# Fitting a nanobody to Immunity protein 22

The site on Immunity protein 22, from Enterobacteriaceae, posed a mixed chemical problem. A loop rich in aspartate lay beside a patch of phenylalanine, proline and isoleucine. Covering nonpolar surface is generally favorable, but taking water away from a carboxylate is costly unless a polar partner replaces it.

Target sequence: MSRDFSVYLHAAKMPAPPAWRAEIKQQGFACDLDDDFDPLTFSGFLPCPVEEKISGFEYYARELDDDDFAELDGVQPFNYSITFCAGSRPAETMAALAAASCLAKLSGGVLYDFYSGEMILAEHAVEWAKSQTA

Starting nanobody: EVQLVESGGGLVQPGGSLTLSCAASGFTSGPTMAAWYRQAPGKKRELVAGIWHGGRAMYMDSVKGRFTISRDNAKNSVYLQMNSLRAEDTAVYYCARLTPSDKSQKDADHWGQGTLVTVSS

In silico complex, binder last:
Amino acid sequence: MSRDFSVYLHAAKMPAPPAWRAEIKQQGFACDLDDDFDPLTFSGFLPCPVEEKISGFEYYARELDDDDFAELDGVQPFNYSITFCAGSRPAETMAALAAASCLAKLSGGVLYDFYSGEMILAEHAVEWAKSQTA
Amino acid sequence: EVQLVESGGGLVQPGGSLTLSCAASGFTSGPTMAAWYRQAPGKKRELVAGIWHGGRAMYMDSVKGRFTISRDNAKNSVYLQMNSLRAEDTAVYYCARLTPSDKSQKDADHWGQGTLVTVSS
């Protein structure tokens, strides 16, 4: 079963990929994120090896518009979303969880899990992501 | 369509060196990863080394310090320099594009015929 997540953030708070990669490692995830791409403009497959397997997820960066702001009523006004689309394999879900949770943490954004419909705040994102890999 | 052709294998003595090449056509630009795998007789195919589009490399512990992966974007080629070869490095070597997820299969894995490396005295 595929797993999709979004992180809503301010574009000005987007971490540089090397810092994002470093946070993933510091948190103990086995995901090795690419550190040479433009996180605000890239769209497509983003390789993210997990342990002994080369894995990854689809990555989509998008500016939020007025309709998006209306649907985010009651949430901090963010101007960007990053969507992570993982396939059905555990390594793909692990890669997406690691990347999305650390992005939320670093940016002060919110993580949305399309499967459960939960919104997870930045301070809870990494702990939540680790609970999803039991 | 991506096509990958491995070459450079051969017979070499322990402690010797070989350079493997992977010529590719149809590579897409952007953040992609190329990799070398190997399969020894009676064993599962295993990852050896990978290289991101930007040139950052990763290596399995068994080959760190002995093997170097590199790429030449102008020739659409990826290389594996193998030094200090050991008998346990004997295998058929394959280059590959990164395996995509089930959900977003943008490029199928492609495994060529492979190139045989035999390390024997």
């Amino acid at each position: 079963m595929s797993r999709d997540f979004s992180v809503y953030l301010h574009a000005a708070k987007m971490p540089a990929p090397p810092a994002w990669r470093a946070e993933i490692k510091q948190q103990g995830f086995a995901c090795d994120l690419d550190d040479d791409f433009d996180p605000l403009t890239f769209s497509g497959f983003l390789p993210c090896p997990v342990e002994e397997k080369i894995s990854g997820f689809e990555y989509y960066a998008r500016e939020l518009d007025d309709d998006d702001f209306a649907e985010l009523d009651g949430v901090q006004p963010f101007n960007y979303s990053i969507t992570f689309c993982a396939g059905s394999r555990p390594a793909e879900t692990m890669a997406a969880l690691a990347a999305a949770s650390c992005l939320a943490k670093l940016s002060g954004g919110v993580l949305y899990d399309f499967y459960s419909g939960e919104m997870i705040l930045a301070e809870h994102a990494v702990e939540w992501a680790k609970s999803q890999t039991a | 369509e991506v096509q990958l052709v491995e070459s450079g294998g051969g017979l070499v003595q322990p402690g010797g060196s070989l350079t493997l090449s992977c010529a590719a056509s149809g590579f897409t630009s952007g953040p992609t990863m190329a990799a070398w795998y190997r399969q020894a007789p009676g064993k599962k195919r295993e990852l050896v080394a990978g290289i991101w589009h930007g040139g950052r490399a990763m290596y399995m512990d068994s080959v760190k310090g002995r093997f170097t992966i590199s790429r030449d974007n102008a020739k659409n080629s990826v290389y594996l320099q193998m030094n200090s070869l050991r008998a346990e490095d004997t295998a058929v070597y394959y280059c590959a594009r990164l395996t995509p997820s089930d959900k977003s299969q943008k490029d199928a894995d492609h495994w060529g015929q492979g190139t045989l490396v035999t390390v024997s005295s």

Every structure and binding effect described here was computed rather than measured. Residues are numbered sequentially along each chain, without an antibody numbering scheme.

In the starting model, the binder's Met33, Leu47, Met58 and Leu98 together covered the target's Pro47, Pro49 and Ile54, while binder Trp52 and Arg56 faced the acidic loop. Each variant was made from, and compared with, the best design so far, called the parent sequence.

## 1. R56M and S104M

The binder was modified through R56M and S104M, and its predicted affinity fell. Arg56, in the binding loop CDR2, had formed salt bridges with target Asp32 and Asp35 and a hydrogen bond to the backbone of target Leu33. Ser104, in CDR3, had no stable partner. The variant could not be placed reliably. Methionine's lack of charge and hydrogen-bond donors at 56 was a plausible cause, although the edits were not separated.

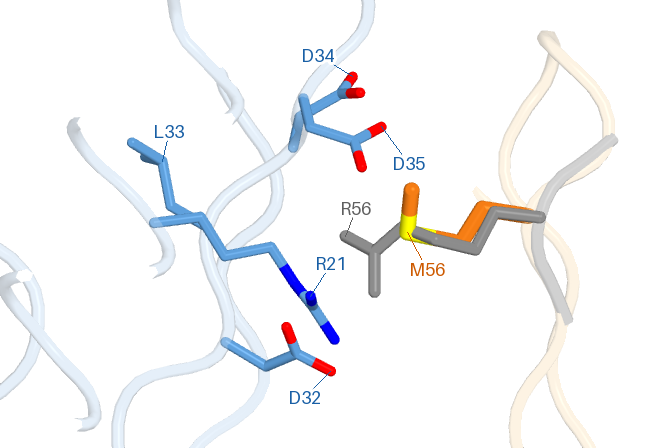
R56M overlaid on the parent pose, with the old side chain gray, the new one orange, and target Arg21 and Asp32 to Asp35 blue. Throughout, dashed lines are the polar contacts of just the one model drawn; the text follows the consensus of the predictions, so the two can differ.

## 2. R56Q and D102I

Adding R56Q and D102I was predicted to make binding weaker. Glutamine could still donate hydrogen bonds but offered the target's aspartates no charge. In CDR3, Asp102 had only grazed target Gly87 and Ser88. With no dependable model of the new complex, the blame could not be divided.

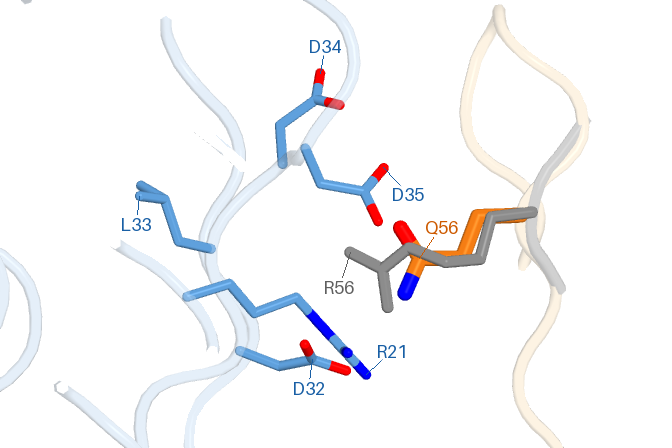
R56Q overlaid on the parent pose, beside target Arg21, Asp32 and Asp35.

## 3. K106E

K106E amounted to a predicted upgrade to binding. Lys106, in CDR3, had brushed target Phe45 and Glu58, and Glu106 held no lasting contact, so the contacts did not explain the gain. This variant became the parent sequence.

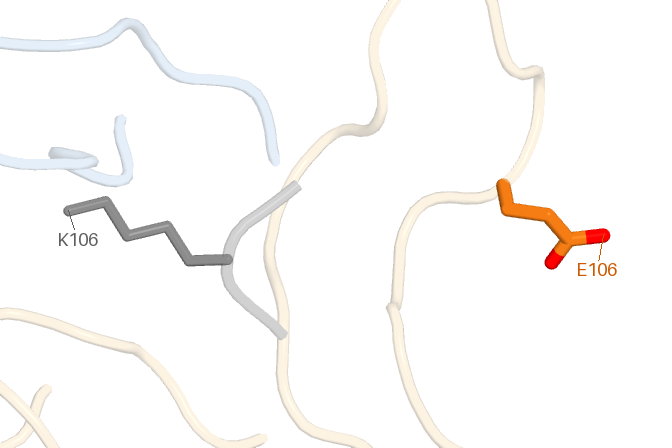
K106E, with the old binder overlaid on the new pose and no target residue near enough to draw.

## 4. P100G and K103Y

With P100G and K103Y, predicted affinity fell sharply. In CDR3, Pro100 had lightly touched target Phe45, and Lys103 target Arg89. The variant found no convincing placement. Glycine may have loosened a loop that proline restrained, or tyrosine may have been too bulky.

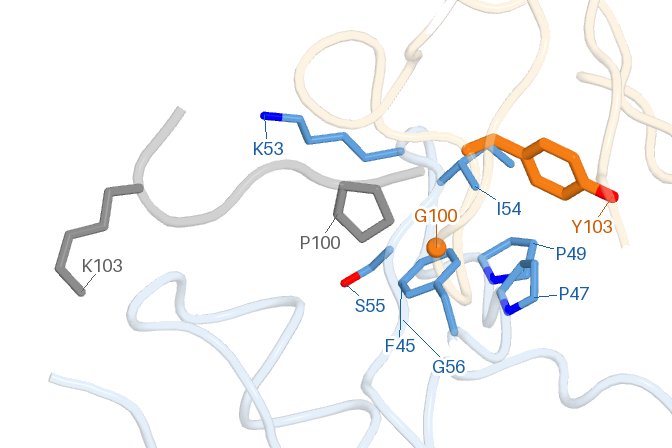
P100G and K103Y overlaid on the parent pose, near target Phe45, Pro47 and Ile54.

## 5. M33F and W52Y

Introducing M33F and W52Y was expected to make binding much weaker. Met33, in CDR1, had rested against target Pro47, Pro49 and Ile54, and Trp52, in CDR2, against target Asp32, Asp34 and Pro49. No reliable complex emerged. Both edits look conservative, yet phenylalanine is stiffer than methionine and tyrosine is smaller than tryptophan, so either could have spoiled the fit.

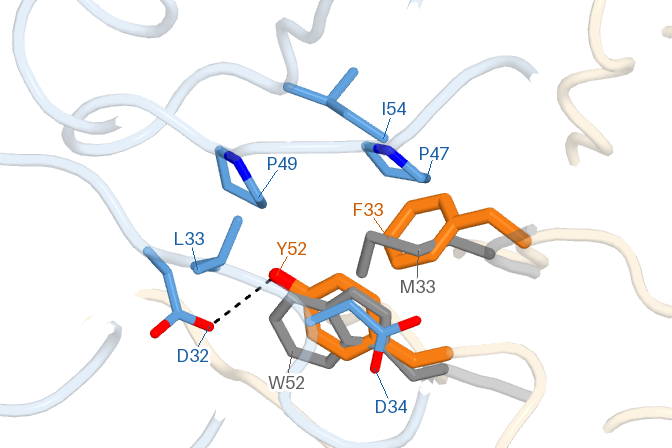
M33F and W52Y with target Asp32, Asp34, Pro47, Pro49 and Ile54.

## 6. R56F

R56F counted as a large downgrade to predicted binding, and the binder's position became uncertain. This edit isolated position 56. A phenyl ring supplies bulk but cannot reproduce arginine's salt bridges or hydrogen bond, which suggested that the target's acidic loop needed those polar interactions.

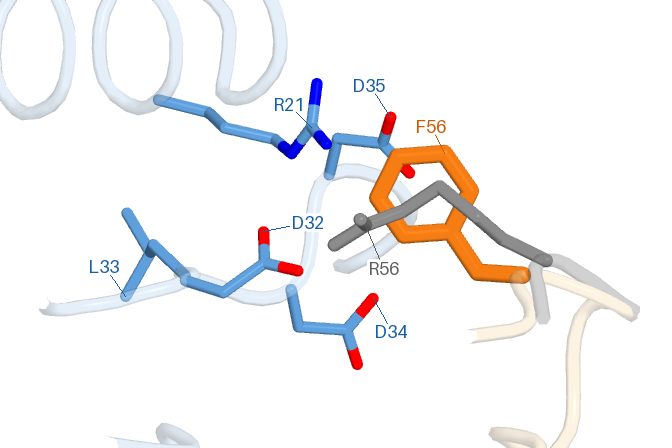
R56F overlaid on the parent pose, beside target Arg21 and Asp32 to Asp35.

## 7. G30E and P31E

CDR1 was modified through G30E and P31E, and predicted affinity rose greatly. Gly30 had skimmed target Phe42, and Pro31 had lain against target Phe42 and Leu46. Neither glutamate kept a steady contact. Instead, binder Thr32 settled onto target Phe42 and Pro47, and framework Leu47 reached target Lys53, while binder Leu98 lost target Ile54.

The benefit therefore seemed indirect, perhaps a reseating of the loop with the glutamates left in water. Neither edit could be credited alone, and both entered the parent sequence.

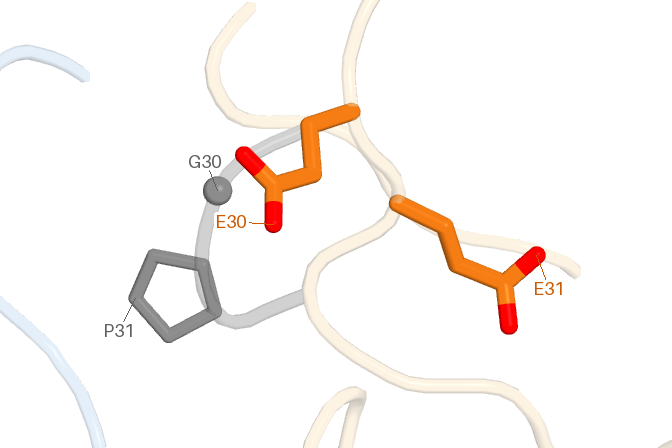
G30E and P31E, with the old binder overlaid on the new pose and no target residue near enough to draw.

## 8. K103W

Adding K103W was predicted to weaken binding greatly. Binder Lys103 had made only glancing contact with target Phe45, yet the variant gave no trustworthy complex. A light contact need not mean spare room, and the rigid indole may have crowded CDR3 against the target.

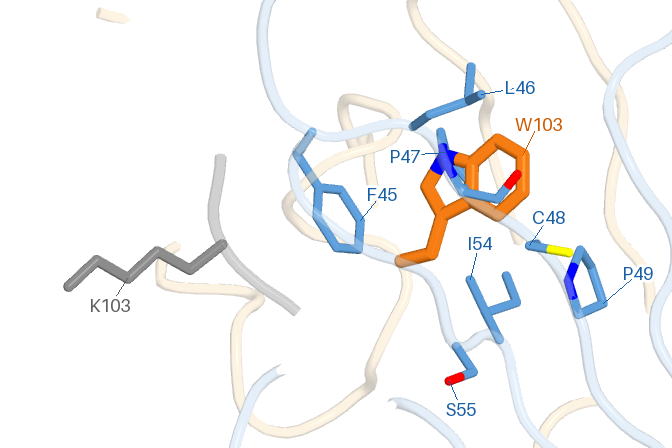
K103W overlaid on the parent pose, near target Phe45, Pro47 and Ile54.

## 9. R56H and L98I

Together, R56H and L98I were a large predicted downgrade. Binder His56 touched and hydrogen-bonded to target Arg21, ending a close approach of like charges, but the links to target Asp32, Leu33 and Asp35 disappeared. In CDR3, Ile98 met target Phe45 and Ile54 where leucine had met Pro47, and binder Trp52 gained target Leu33. The new contacts apparently did not repay the lost salt bridges, though L98I may have contributed to the decline.

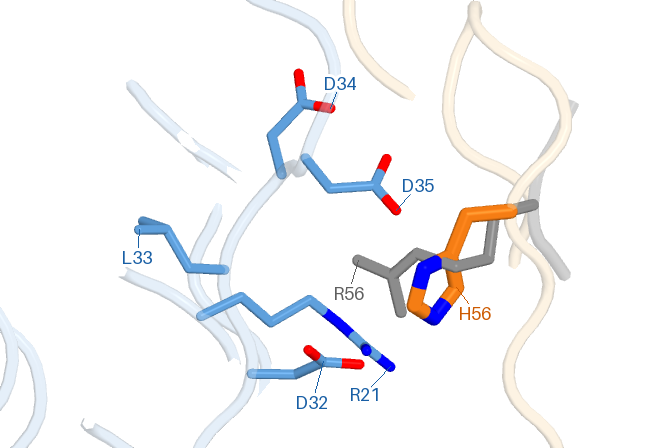
R56H with target Arg21 and Asp32 to Asp35.

## 10. K103P and S104T

With K103P and S104T in CDR3, predicted affinity held about steady. Pro103 sat more fully against target Phe45 than lysine had, while Thr104 lacked serine's hydrogen bond to target Glu92. A nonpolar gain may have offset a polar loss. Neither edit was kept.

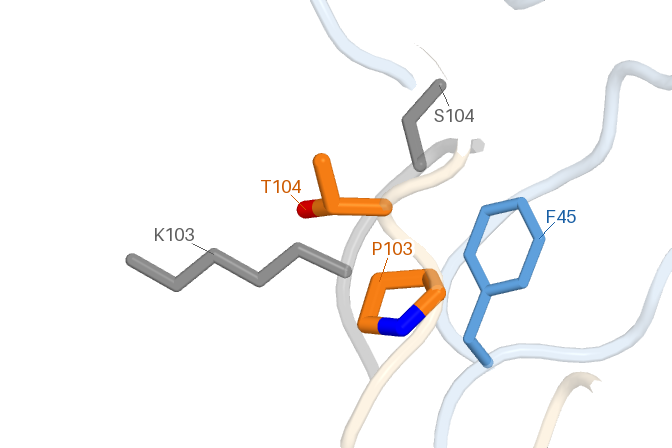
K103P and S104T near target Phe45, with the old binder overlaid on the new pose.

## 11. R56Q

Adding R56Q alone was expected to make binding much weaker, and it left no well-defined complex. Unlike variant 2, this one had no second edit to share the blame. Glutamine is polar but neutral and shorter than arginine, so the result pointed to charge and reach as what suited target Asp32 and Asp35.

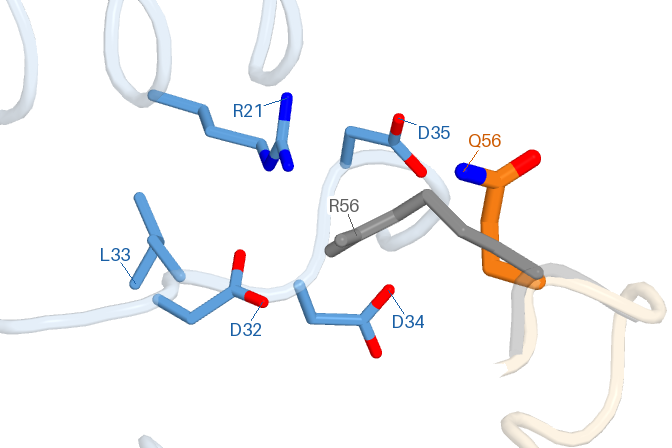
R56Q overlaid on the parent pose, beside target Arg21 and Asp32 to Asp35.

## 12. T32K and M33I

The CDR1 pair T32K and M33I was a downgrade to modelled binding. Lys32 kept threonine's contacts with target Phe42 and Pro47 and added a salt bridge to target Asp34. Ile33 retained target Pro47 and Ile54 but lost Pro49. Meanwhile, binder Leu98 shifted from target Pro47 to Ile54, and binder Gln105 gained target Lys53 and a hydrogen bond to the Ile54 backbone.

Isoleucine's shorter, branched shape may have fitted poorly, or lysine may have paid too much to shed water. Extra contacts did not guarantee a better design.

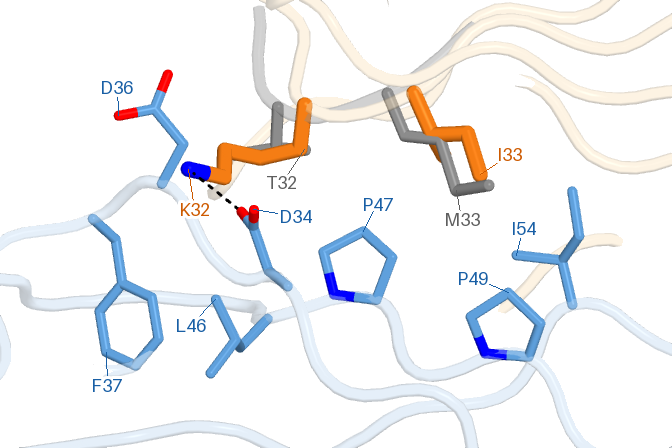
T32K and M33I with target Asp34, Pro47, Pro49 and Ile54.

## 13. M33P

The binder was modified through M33P, and its predicted affinity dropped steeply. The variant had no credible bound arrangement. Proline probably could not span target Pro47, Pro49 and Ile54 as methionine had, and it may also have distorted the CDR1 backbone. A need for a long, flexible side chain would fit the phenylalanine and isoleucine variants too.

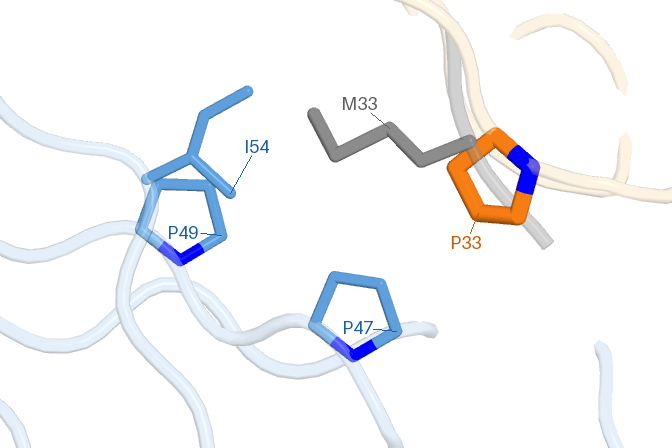
M33P overlaid on the parent pose, beside target Pro47, Pro49 and Ile54.

## 14. A35S

Adding A35S was predicted to leave binding essentially no different. At this CDR1 position, alanine and serine both just reached target Ile54, and the added hydroxyl apparently neither helped nor interfered. The parent sequence kept alanine.

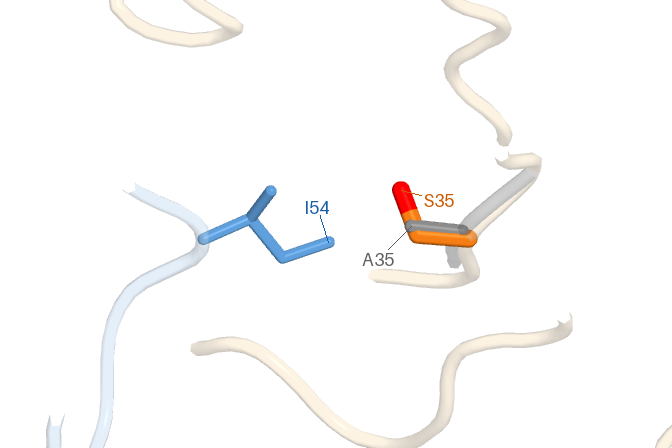
A35S beside target Ile54.

## 15. K103V

K103V was a predicted downgrade. Binder Lys103 had grazed target Phe45, and valine grazed both Phe45 and Glu58, a difference too small to explain the loss. Removal of charge was an incomplete explanation, since proline had been tolerated alongside S104T. Valine's branching may have disfavored the shape of CDR3.

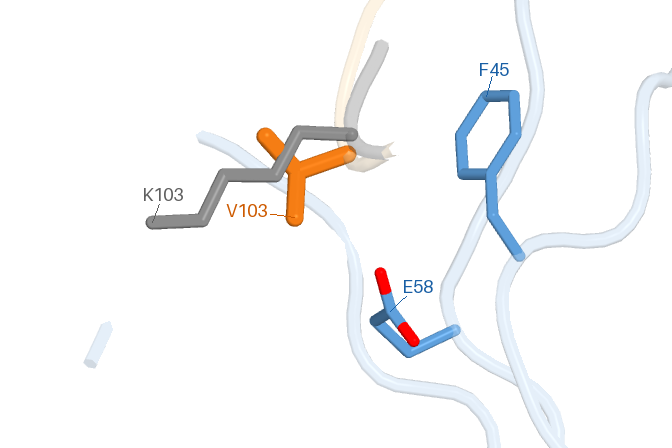
K103V with target Phe45 and Glu58.

## 16. Q105G

With Q105G, predicted affinity rose. Gln105, in CDR3, had leaned on target Ile54, whereas glycine only brushed target Phe45 and Ile54. Neighboring binder Ser104, however, gained a hydrogen bond to target Arg89. Removing the side chain may have let the loop settle more favorably, and the edit was kept.

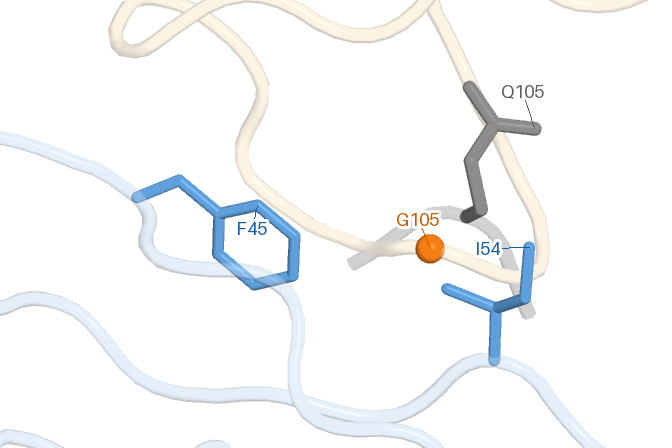
Q105G with target Phe45 and Ile54.

## What the target wants from a binder

The best design was variant 16, which carried G30E, P31E, Q105G and K106E and was predicted to bind far better than the start.

Final sequence: EVQLVESGGGLVQPGGSLTLSCAASGFTSEETMAAWYRQAPGKKRELVAGIWHGGRAMYMDSVKGRFTISRDNAKNSVYLQMNSLRAEDTAVYYCARLTPSDKSGEDADHWGQGTLVTVSS

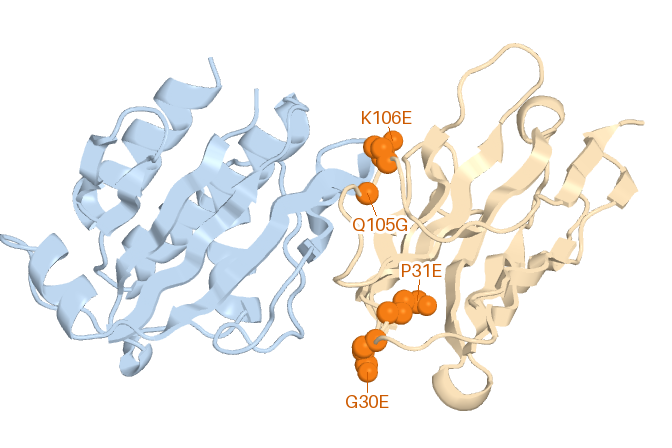
The final complex, with the target pale blue, the binder pale orange and side chains that differ from the start as orange spheres.

In this confidently modelled interface, CDR3 was broadly engaged. Binder Pro100 lay on target Phe42 and Gly44 and shared a backbone hydrogen bond with target Phe45. Binder Lys103 formed a salt bridge with target Glu58, and binder Glu106 now met target Lys53 and hydrogen-bonded to the Ile54 backbone.

The predictions most clearly favored arginine at binder position 56, pairing with target Asp32 and Asp35 despite nearby target Arg21. Over the target's Pro47, Pro49 and Ile54, they favored flexible, nonpolar methionine at 33. Binder Thr32, Leu47, Trp52, Met58 and Leu98 completed that cover, although none was edited alone. The predictions also favored lysine at 103, glycine at 105, glutamate at 106 and the glutamate pair at 30 and 31.

They argued against replacing the binder's Arg56, against proline at 33, and against tryptophan or valine at 103. Every variant that introduced a different aromatic side chain fared much worse, so the predictions favored matched charge and well-fitted loops over new rings at the interface.